# An antibody Fv against a PDZ domain-containing protein from Actinomadura

The starting design is an antibody Fv that sits across strands, loops and part of a helix of its target, a PDZ domain-containing protein from Actinomadura. The target sequence may represent just one domain.

Target: MIAMSTMKAPTTHGRIAAKYHNDWGKGPRVMSVEQGSKTAKSGLMVDDIIMKIDGKPCKTKAEMDAALADKRAGNPVSVVVDRDGRNTAFNVTLDPA

Starting design: VH: QVQLVQSGGGVVQPGRSLKLSCLASGYSVTDYNSNWVKQRPGRGLEWIGRIFHDGSYTHYNQDFKDRFTISRDKSKNTLYLQMNSLRPEDTAVYYCARSEDGALADWGQGTLVTVSS VL: DIQMTQSPSTLSASVGDRVTITCKASENIVVFLSWYQQKPGKAPKLLIYGASKLQTGVPSRFSGSGSGTDFTLTISSLQPDDFATYYCGQTFSNPRTFGQGTKVEVK

Computed backbone of the complex, before any changes:
């Protein structure tokens, strides 16, 4: 089956490799970032509060998950965080879910 | 011009409490995260914790969480460190500092606390 | 907690020398490393953040480099004002932690 031998396996869904806390209806607050992850290398810091992903506001972990639903491992996403009281924008390369 | 002016230190006996103050000017404490840092004589720096600019959270170094409380008064633009059940090892200079880009960008002048019988 | 280890603990130097201080993190902190200068009786002063970014008002003879676990602060030509103690600090995770300090003193 030559067609099957040339088919790429689907990549896994992408995620931002961090743990979050979200008690207030504010965006998810980064509690930790996974060591050695693409997320860490992309510049996400502990205590960042996620505000937007690809321009979509994120008030909860569920909204963040929804913004990433169609993304695959290795895809970039634009993230805006509240970092120490200032909006900070950067790209995150997603890790495998 | 960013400035942090500290007060409230002194000599106290073990087991007592003390509240340190840090008056911010040139910015609002509601616009930047604020930190407290301890430095014992001849020793390095030790992070106590931070209070988030929007009032949503205060994070403590576990070594201090049970005895120290960080708070603020927005109307006075002032940060506080409440220190309870003081021990001789709490003898140190205490700094408040404003966070910017993850770093401690601006520091108060420090307040000496001496815990001694 | 991420342990930060500086070397050397003390460094004797003359004005005009190139001074190099190293900082090692016990875990990969990417570039989330700051350098601070402290003179006796004074608060620390931020010099470098993000491993290599020079803070506003800091002389260009100061530079930082490194990523991952190994970081370096360099003073290209030591000036009289640079005799001080230097600390690295990581901003990757909580609790924030600092190196034990490197005292740069006159030879």
């Amino acid at each position: 089956m030559i067609a099957m031998s040339t088919m790429k396996a689907p990549t896994t869904h992408g995620r931002i490799a961090a743990k979050y806390h979200n008690d207030w209806g504010k965006g998810p607050r980064v509690m930790s970032v996974e060591q050695g992850s693409k997320t860490a290398k992309s510049g996400l810091m502990v205590d960042d509060i996620i505000m937007k992903i690809d321009g979509k506001p994120c008030k909860t972990k569920a909204e963040m998950d929804a913004a990433l639903a169609d993304k695959r491992a290795g895809n970039p996403v634009s993230v805006v965080v509240d970092r120490d009281g200032r909006n900070t924008a950067f790209n995150v390369t997603l890790d495998p879910a | 011009q960013v400035q942090l002016v500290q007060s409230g230190g002194g000599v106290v006996q073990p087991g007592r409490s003390l509240k340190l103050s840090c008056l911010a000017s040139g910015y609002s404490v509601t616009d930047y995260n604020s930190n407290w840092v301890k430095q014992r004589p001849g020793r390095g720096l030790e992070w106590i914790g931070r209070i988030f600019h929007d009032g949503s959270y205060t994070h403590y170094n576990q070594d201090f969480k049970d005895r120290f409380t960080i708070s603020r008064d927005k109307s006075k633009n002032t940060l506080y460190l409440q220190m309870n059940s003081l021990r001789p090892e709490d003898t140190a200079v205490y700094y408040c500092a404003r966070s910017e880009d993850g770093a401690l960008a601006d520091w108060g002048q420090g307040t000496l606390v001496t815990v001694s019988s | 907690d991420i342990q930060m280890t500086q070397s050397p603990s003390t460094l004797s130097a003359s004005v005009g020398d190139r001074v190099t201080i190293t900082c090692k993190a016990s875990e990969n902190i990417v570039v989330f490393l700051s350098w601070y200068q402290q003179k006796p009786g004074k608060a620390p002063k931020l010099l470098i953040y993000g491993a290599s970014k020079l803070q506003t008002g800091v002389p260009s003879r100061f530079s930082g480099s490194g990523s991952g676990t190994d970081f370096t602060l360099t003073i290209s030509s030591l000036q009289p004002d640079d005799f001080a103690t230097y600390y690295c600090g990581q901003t990757f995770s909580n609790p924030r932690t600092f190196g034990q300090g490197t005292k740069v003193e006159v030879k």

Numbering is sequential along each chain and follows no antibody scheme. Antibody residues are marked heavy or light; all others belong to the target.

The heavy chain covers a charged patch. Heavy Asn33, Ser99 and Gly102 surround target Asp84, while heavy Arg50 forms salt bridges with Asp47 and Asp84. The light chain covers a less polar surface that includes Val33, Ala40, Met45 and Val46.

All structures and effects on binding described here are computed, with none measured experimentally. Each variant is compared with the template, the best design so far.

## Heavy D54G and light N94G

Predicted affinity decreases sharply with heavy D54G and light N94G. In the template, heavy Asp54 forms a salt bridge with Lys26, and light Asn94 rests against Val46 and hydrogen-bonds to Asp47. Glycine has no side chain to supply these interactions. The variant cannot be placed reliably on the target, and the effects of its changes cannot be separated.

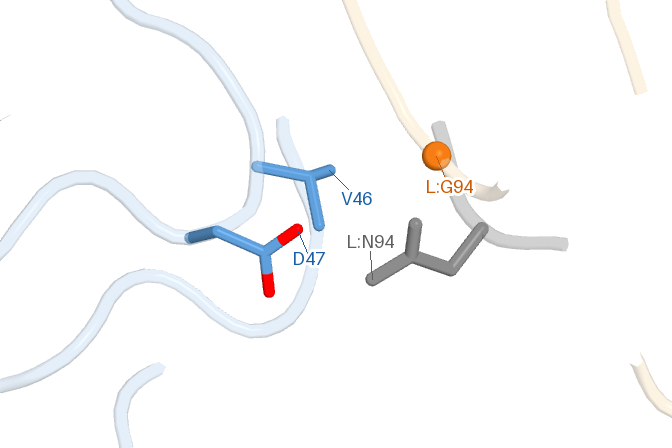
Light N94G beside target Val46 and Asp47, with the old side chain in gray, the new residue in orange and target residues in blue. These views use one predicted model apiece and draw its polar contacts as dashes; the text follows the consensus of the predictions, so the two can differ.

## Heavy S99E and G102S

Heavy S99E with G102S is expected to hurt binding badly. Heavy Ser99 normally lies against Asp84, which also accepts a hydrogen bond from the heavy Gly102 backbone. Glutamate may repel that aspartate and serine may crowd it, although no dependable structure emerges to show either effect.

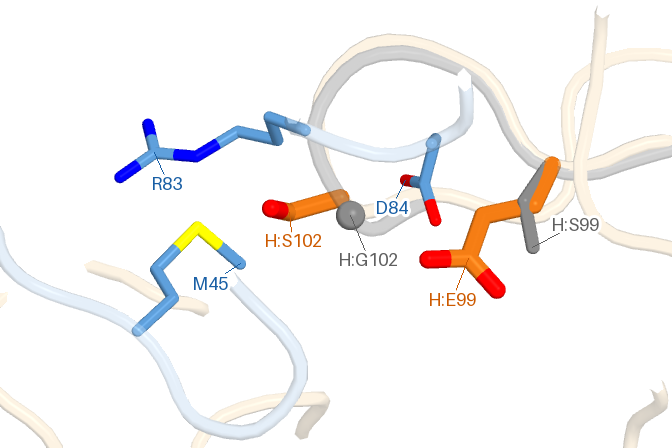
Heavy G102S and S99E, laid onto the template's pose, near target Met45, Arg83 and Asp84.

## Heavy Y32E and G102S, light S93V

With heavy Y32E and G102S plus light S93V, predicted binding is greatly reduced. Heavy Tyr32 packs against and hydrogen-bonds to Arg86, whereas glutamate only grazes it despite the complementary charge. Heavy Ser102 keeps the backbone bond to Asp84 and adds contact with Met45, and light position 93 stays marginal. Heavy Glu100 gains a salt bridge with Arg86, but contacts with Lys26, Gln35 and Ile49 disappear, suggesting a disturbance across the interface.

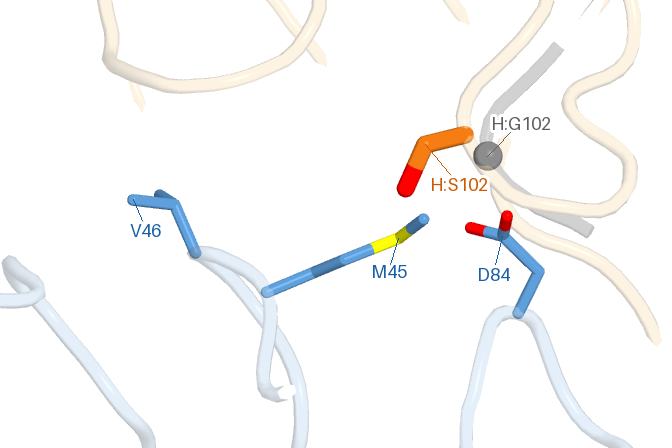
Heavy G102S with target Met45, Val46 and Asp84.

## Heavy N33P and H53Y, light F92I

Combining heavy N33P and H53Y with light F92I is predicted to be very harmful. In the template, heavy Asn33 and His53 hydrogen-bond to Asp84 and Asp82, respectively, and light Phe92 covers Val33 and Ala40. Proline cannot donate a hydrogen bond, tyrosine needs more room than histidine, and isoleucine lacks a flat ring. Any of these could explain why the variant finds no clear binding position.

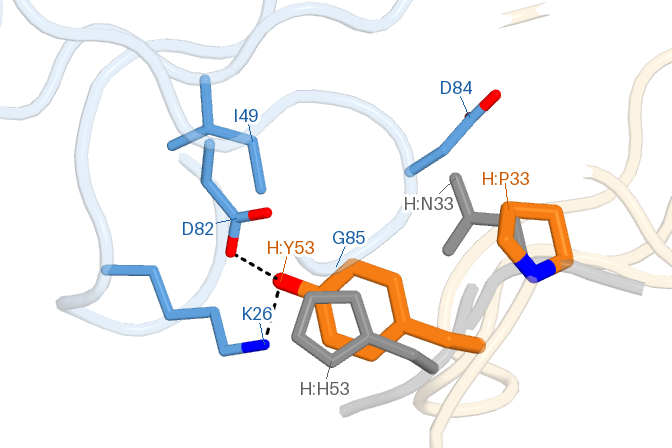
Heavy H53Y and N33P near target Lys26, Asp82, Asp84 and Gly85.

## Heavy D101N, light F32R and N94Y

Predicted affinity falls steeply when heavy D101N accompanies light F32R and N94Y. The changes affect the packing of light Phe32 against Gly43 and Met45, the bond from light Asn94 to Asp47, and the faint contacts of heavy Asp101 around Arg83. The resulting pose is too uncertain to show which matters.

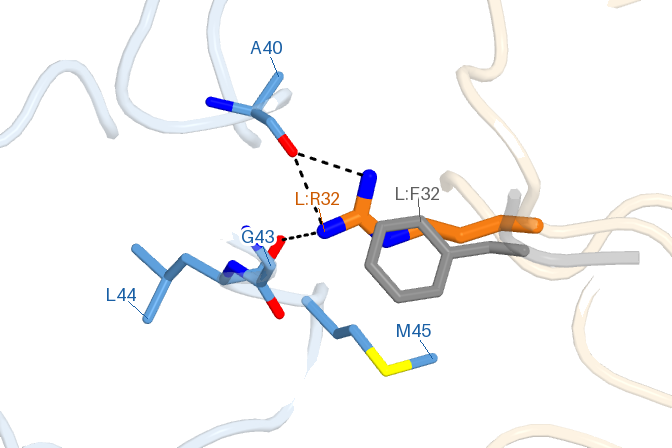
Light F32R with target Ala40, Gly43, Leu44 and Met45.

## Heavy F52L, S56G and S99A

Heavy F52L, S56G and S99A together strongly reduce predicted binding. The ring of heavy Phe52 originally spans Arg29, Asp47 and Ile49, a surface leucine may cover less well. Alanine removes a hydroxyl near Asp84, while heavy Ser56 has no consistent contact to lose. Without a reliable pose, these explanations remain tentative.

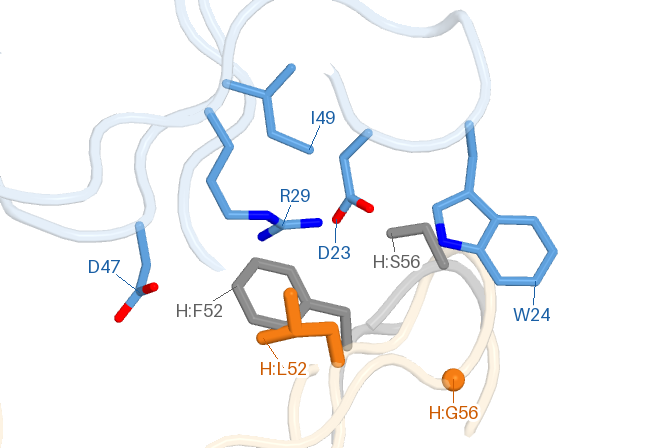
Heavy F52L and S56G near target Trp24, Arg29, Asp47 and Ile49.

## Heavy Y32H and light N94Y

A large decrease in predicted affinity follows heavy Y32H with light N94Y. No convincing complex forms. The shorter histidine may miss the bond that heavy Tyr32 makes to Arg86, and tyrosine may be too bulky to replace light Asn94 beside Asp47. Both variants containing light N94Y fare poorly, though neither isolates it.

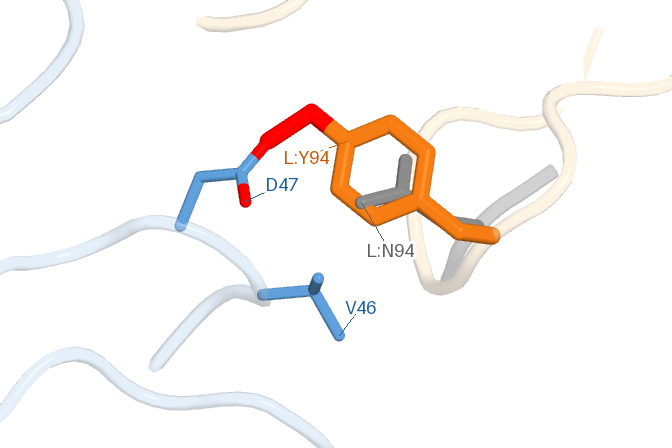
Light N94Y beside target Val46 and Asp47.

## Heavy Y57G

Predicted binding is improved by heavy Y57G. The tyrosine leans on Arg29, whereas glycine makes no lasting contact, and heavy Phe52 also loses its packing against Ile49. These losses do not explain the gain; removing the ring may let the loop settle more comfortably. The variant becomes the template.

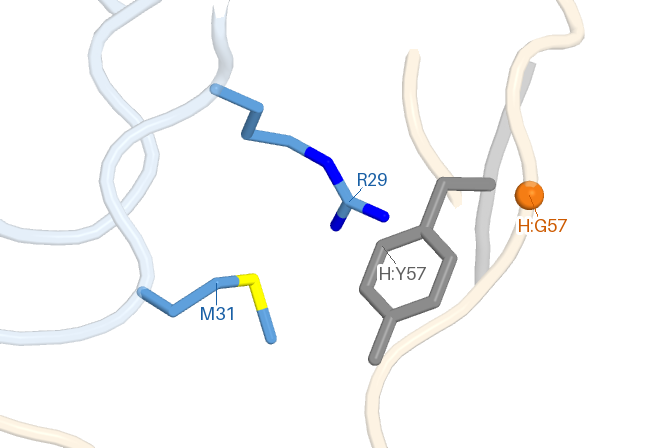
Heavy Y57G with target Arg29 and Met31.

## Heavy S56E, E100D and A103K

Heavy S56E, E100D and A103K leave predicted binding essentially unchanged. Heavy position 56 trades a glancing contact with Arg29 for one with Trp24, and the other two still only brush Asp84. Their peripheral placement probably explains the tolerance. A salt bridge appears between heavy Asp101 and Arg83 without net benefit, and the changes are not kept.

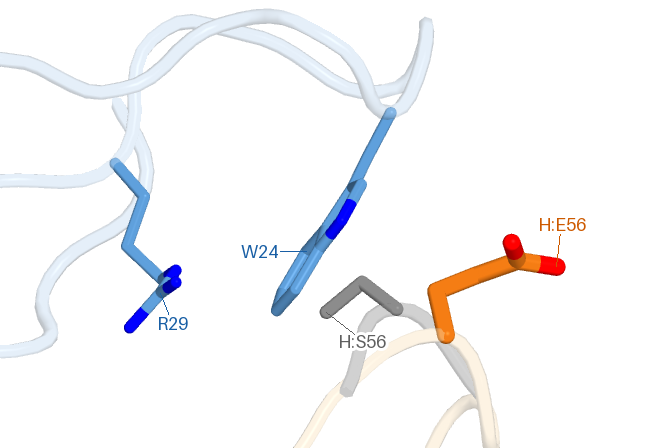
Heavy S56E near target Trp24 and Arg29.

## Heavy H59L and S99T

The pair heavy H59L and S99T is expected to hurt binding. Heavy position 59 remains marginal, shifting from Met31 toward Asp47, and threonine meets Asp84 as serine does. The heavy Asp101 backbone gains a bond to Asp84, but packing is lost between heavy Asn33 and Asp84 and between light Asn94 and Val46. The added methyl group of threonine may crowd its neighbours.

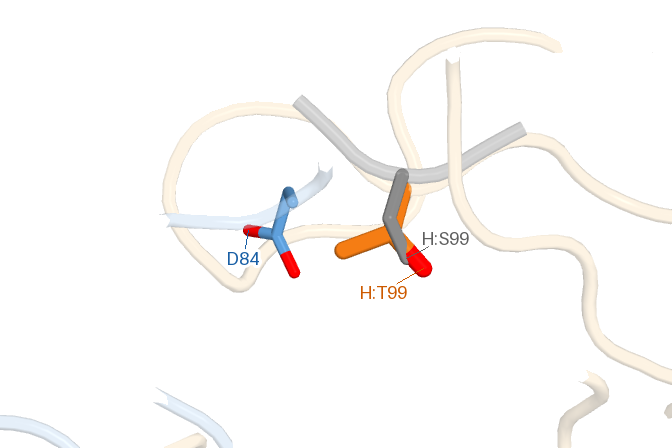
Heavy S99T beside target Asp84.

## Heavy F52I and E100Q

Predicted affinity decreases greatly with heavy F52I and E100Q. Isoleucine still contacts Arg29 and Asp47, and glutamine stays at the fringe. Hydrogen bonds appear at Lys26 and Asp84, while heavy Asn33 loses its packing against Asp84. The contacts hardly explain so large an effect, but a branched side chain may fit less well than a flat ring.

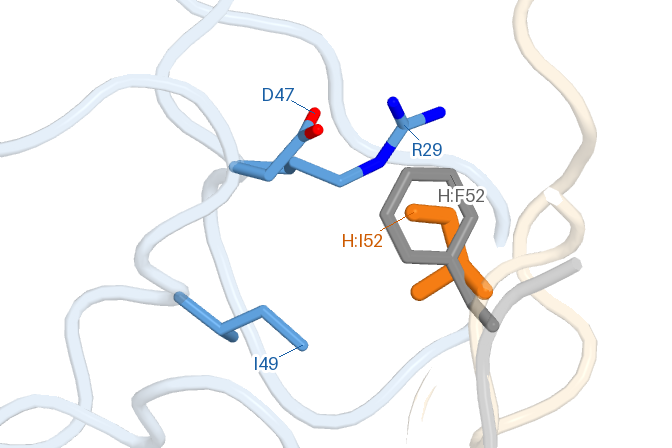
Heavy F52I with target Arg29, Asp47 and Ile49.

## Heavy F52E and G102N, light R96H

Heavy F52E and G102N with light R96H are predicted to be severely harmful. The variant has no well-defined placement. Judging from the template, glutamate replaces a ring with negative charge beside Asp47, histidine removes a positive charge near that same aspartate, and asparagine adds bulk where heavy Gly102 approaches Asp84.

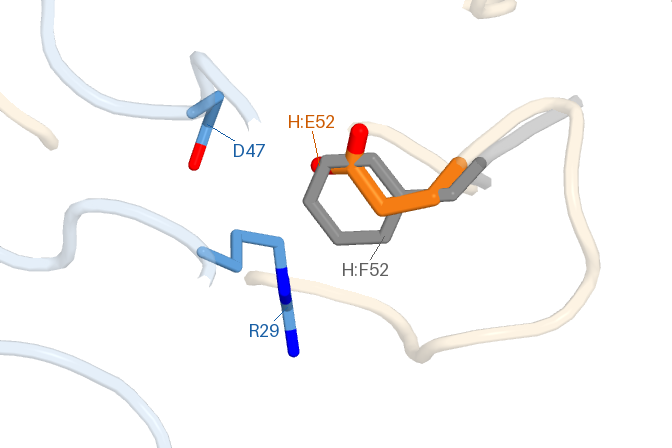
Heavy F52E, laid onto the template's pose, near target Arg29 and Asp47.

## Heavy E100Q

On its own, heavy E100Q is predicted to be harmless, with no clear gain. Glutamate skims Asp84, and glutamine skims both Asp84 and Arg86. The template stays as it is, but the result points to heavy F52I as the damaging member of the earlier pair.

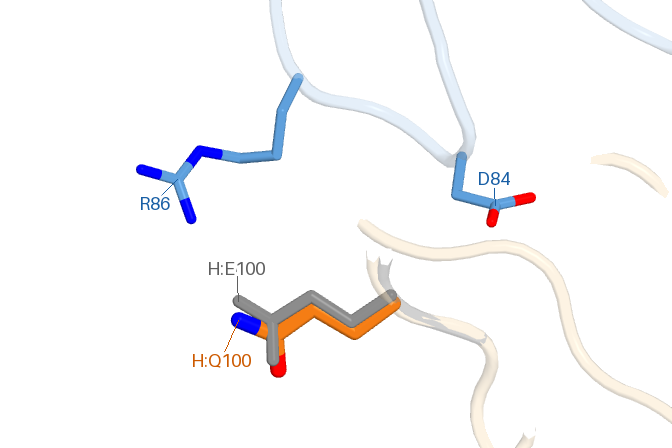
Heavy E100Q near target Asp84 and Arg86.

## Heavy E100Q and light F32R

Predicted affinity increases when heavy E100Q is paired with light F32R. Since the former is neutral alone and remains peripheral, the arginine probably supplies the gain. It preserves the packing of phenylalanine against Gly43 and Met45 and adds a hydrogen bond to the Gly43 backbone, as suits a long side chain with a polar tip.

Elsewhere, heavy Arg50 packs against Asp47, heavy Asp54 pairs with Arg29 and the heavy Asp101 backbone bonds to Asp84, while light Asn94 loses its packing against Val46. Both changes enter the template.

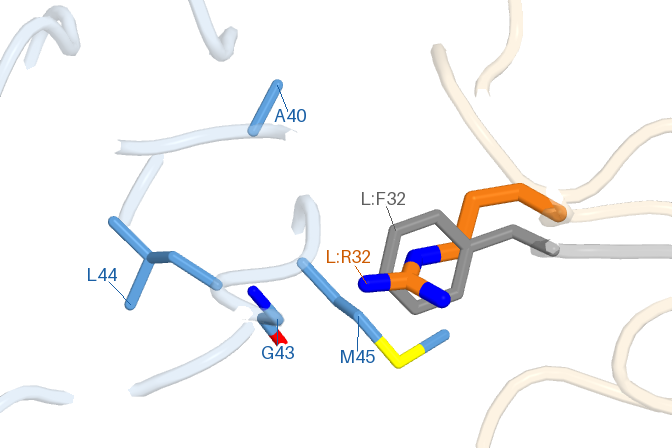
Light F32R beside target Ala40, Gly43, Leu44 and Met45.

## Heavy D101N, light T91V and N94L

Heavy D101N with light T91V and N94L greatly reduces predicted binding. Heavy Asn101 retains the backbone bond to Asp84, and light position 91 remains marginal. Light Leu94 gains packing against Val46 but cannot hydrogen-bond to Asp47. Salt bridges from light Arg96 to Asp47, heavy Arg50 to Asp84 and heavy Asp54 to Arg29 also vanish. Damage to this polar network seems to outweigh new bonds from light Arg32 to the Ala40 and Leu44 backbones.

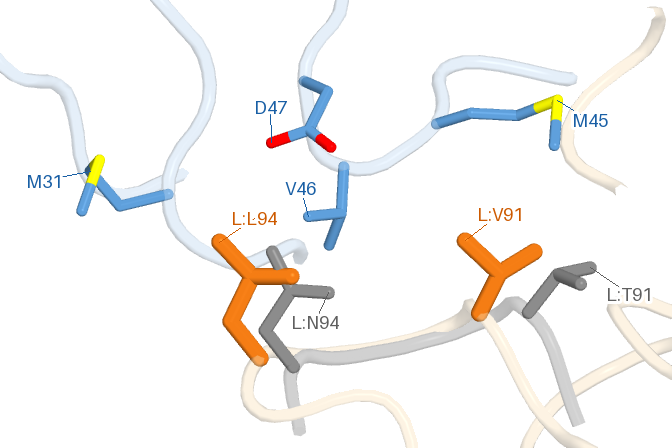
Light N94L and T91V with target Met31, Met45, Val46 and Asp47.

## Heavy G55N and D101N, light V31N

Together, heavy G55N and D101N and light V31N are expected to help binding. Neither heavy position 55 nor light position 31 steadily contacts the target before or after, and heavy Asn101 keeps the backbone bond to Asp84. Light Arg32 again bonds to the Ala40 and Leu44 backbones, now with the salt bridges intact. Removing negative charge near Asp84 may contribute, but no single change can be credited. All three are carried forward.

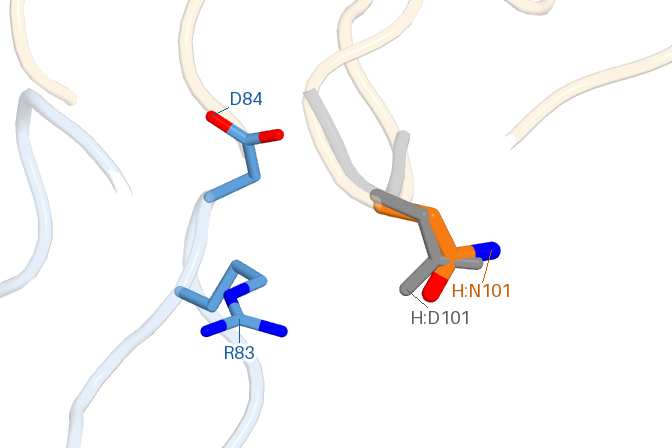
Heavy D101N near target Arg83 and Asp84.

## Heavy N33R

Heavy N33R causes a large drop in predicted affinity. Asparagine hydrogen-bonds to Asp84, whereas arginine forms salt bridges with Asp82 and Asp84 and bonds to the Asp47 and Asp82 backbones. Heavy His53 gains a bond to Lys26, and heavy Ser56 loses one to Arg29. These apparently favorable contacts do not explain the result; fitting a large cation near heavy Arg50 may cost more than it returns.

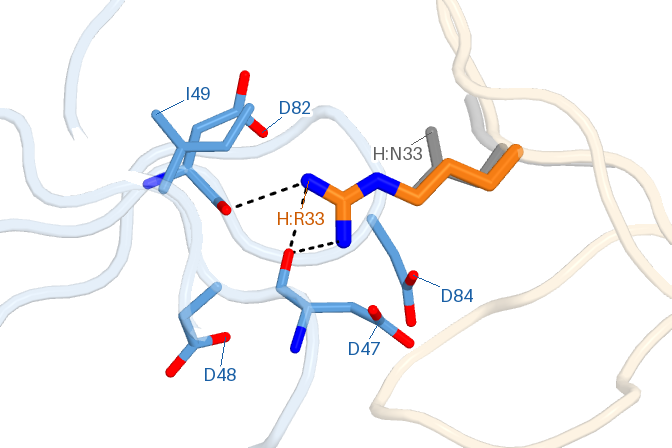
Heavy N33R with target Asp47, Ile49, Asp82 and Asp84.

## Heavy D31L

Predicted binding is about the same with heavy D31L. Both aspartate and leucine make only slight contact with Asp84 and Gly85, so side-chain chemistry appears to matter little at this edge. The change is not kept.

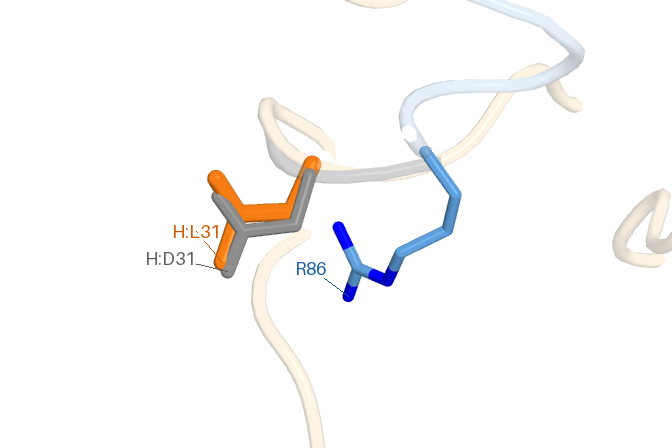
Heavy D31L near target Arg86.

## The final design

The best design carries heavy G55N, Y57G, E100Q and D101N with light V31N and F32R. Its predicted binding is far better than that of the starting design, and its interface is modelled with confidence.

Final design: VH: QVQLVQSGGGVVQPGRSLKLSCLASGYSVTDYNSNWVKQRPGRGLEWIGRIFHDNSGTHYNQDFKDRFTISRDKSKNTLYLQMNSLRPEDTAVYYCARSQNGALADWGQGTLVTVSS VL: DIQMTQSPSTLSASVGDRVTITCKASENIVNRLSWYQQKPGKAPKLLIYGASKLQTGVPSRFSGSGSGTDFTLTISSLQPDDFATYYCGQTFSNPRTFGQGTKVEVK

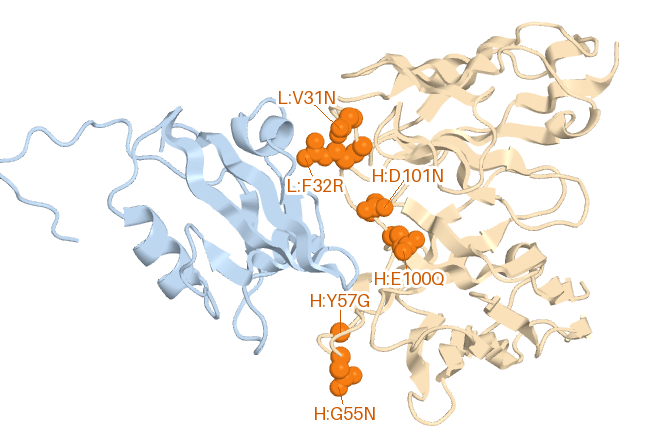
The final complex, with the target in pale blue, the antibody in pale orange and side chains that differ from the start as orange spheres.

## What the target wants from a binder

The predictions favor a closely fitted polar network around Asp84 and Asp47. Asp84 suits compact neighbours, heavy Asn33, Ser99 and Gly102, with backbone hydrogen bonds from heavy positions 101 and 102. Heavy Arg50 bridges both aspartates, while light Asn94 and Arg96 engage Asp47.

Around this network, the predictions favor an aromatic ring at heavy position 52 against Arg29 and Asp47, glycine over tyrosine at heavy position 57, and arginine at light position 32 to cover Met45 and bond to nearby backbone. Heavy Tyr32 at Arg86, heavy His53 at Asp82 and light Phe92 at Val33 and Ala40 also appear worth preserving, though none is tested alone.

The clearest things to avoid are arginine at heavy position 33 and isoleucine at heavy position 52. Every variant replacing light Asn94, heavy Ser99 or heavy Gly102 also lowers predicted affinity, although always alongside other changes. Peripheral heavy positions 31 and 100 tolerate the substitutions tried, whereas near the central aspartates the predictions appear to favor a good fit over additional contacts.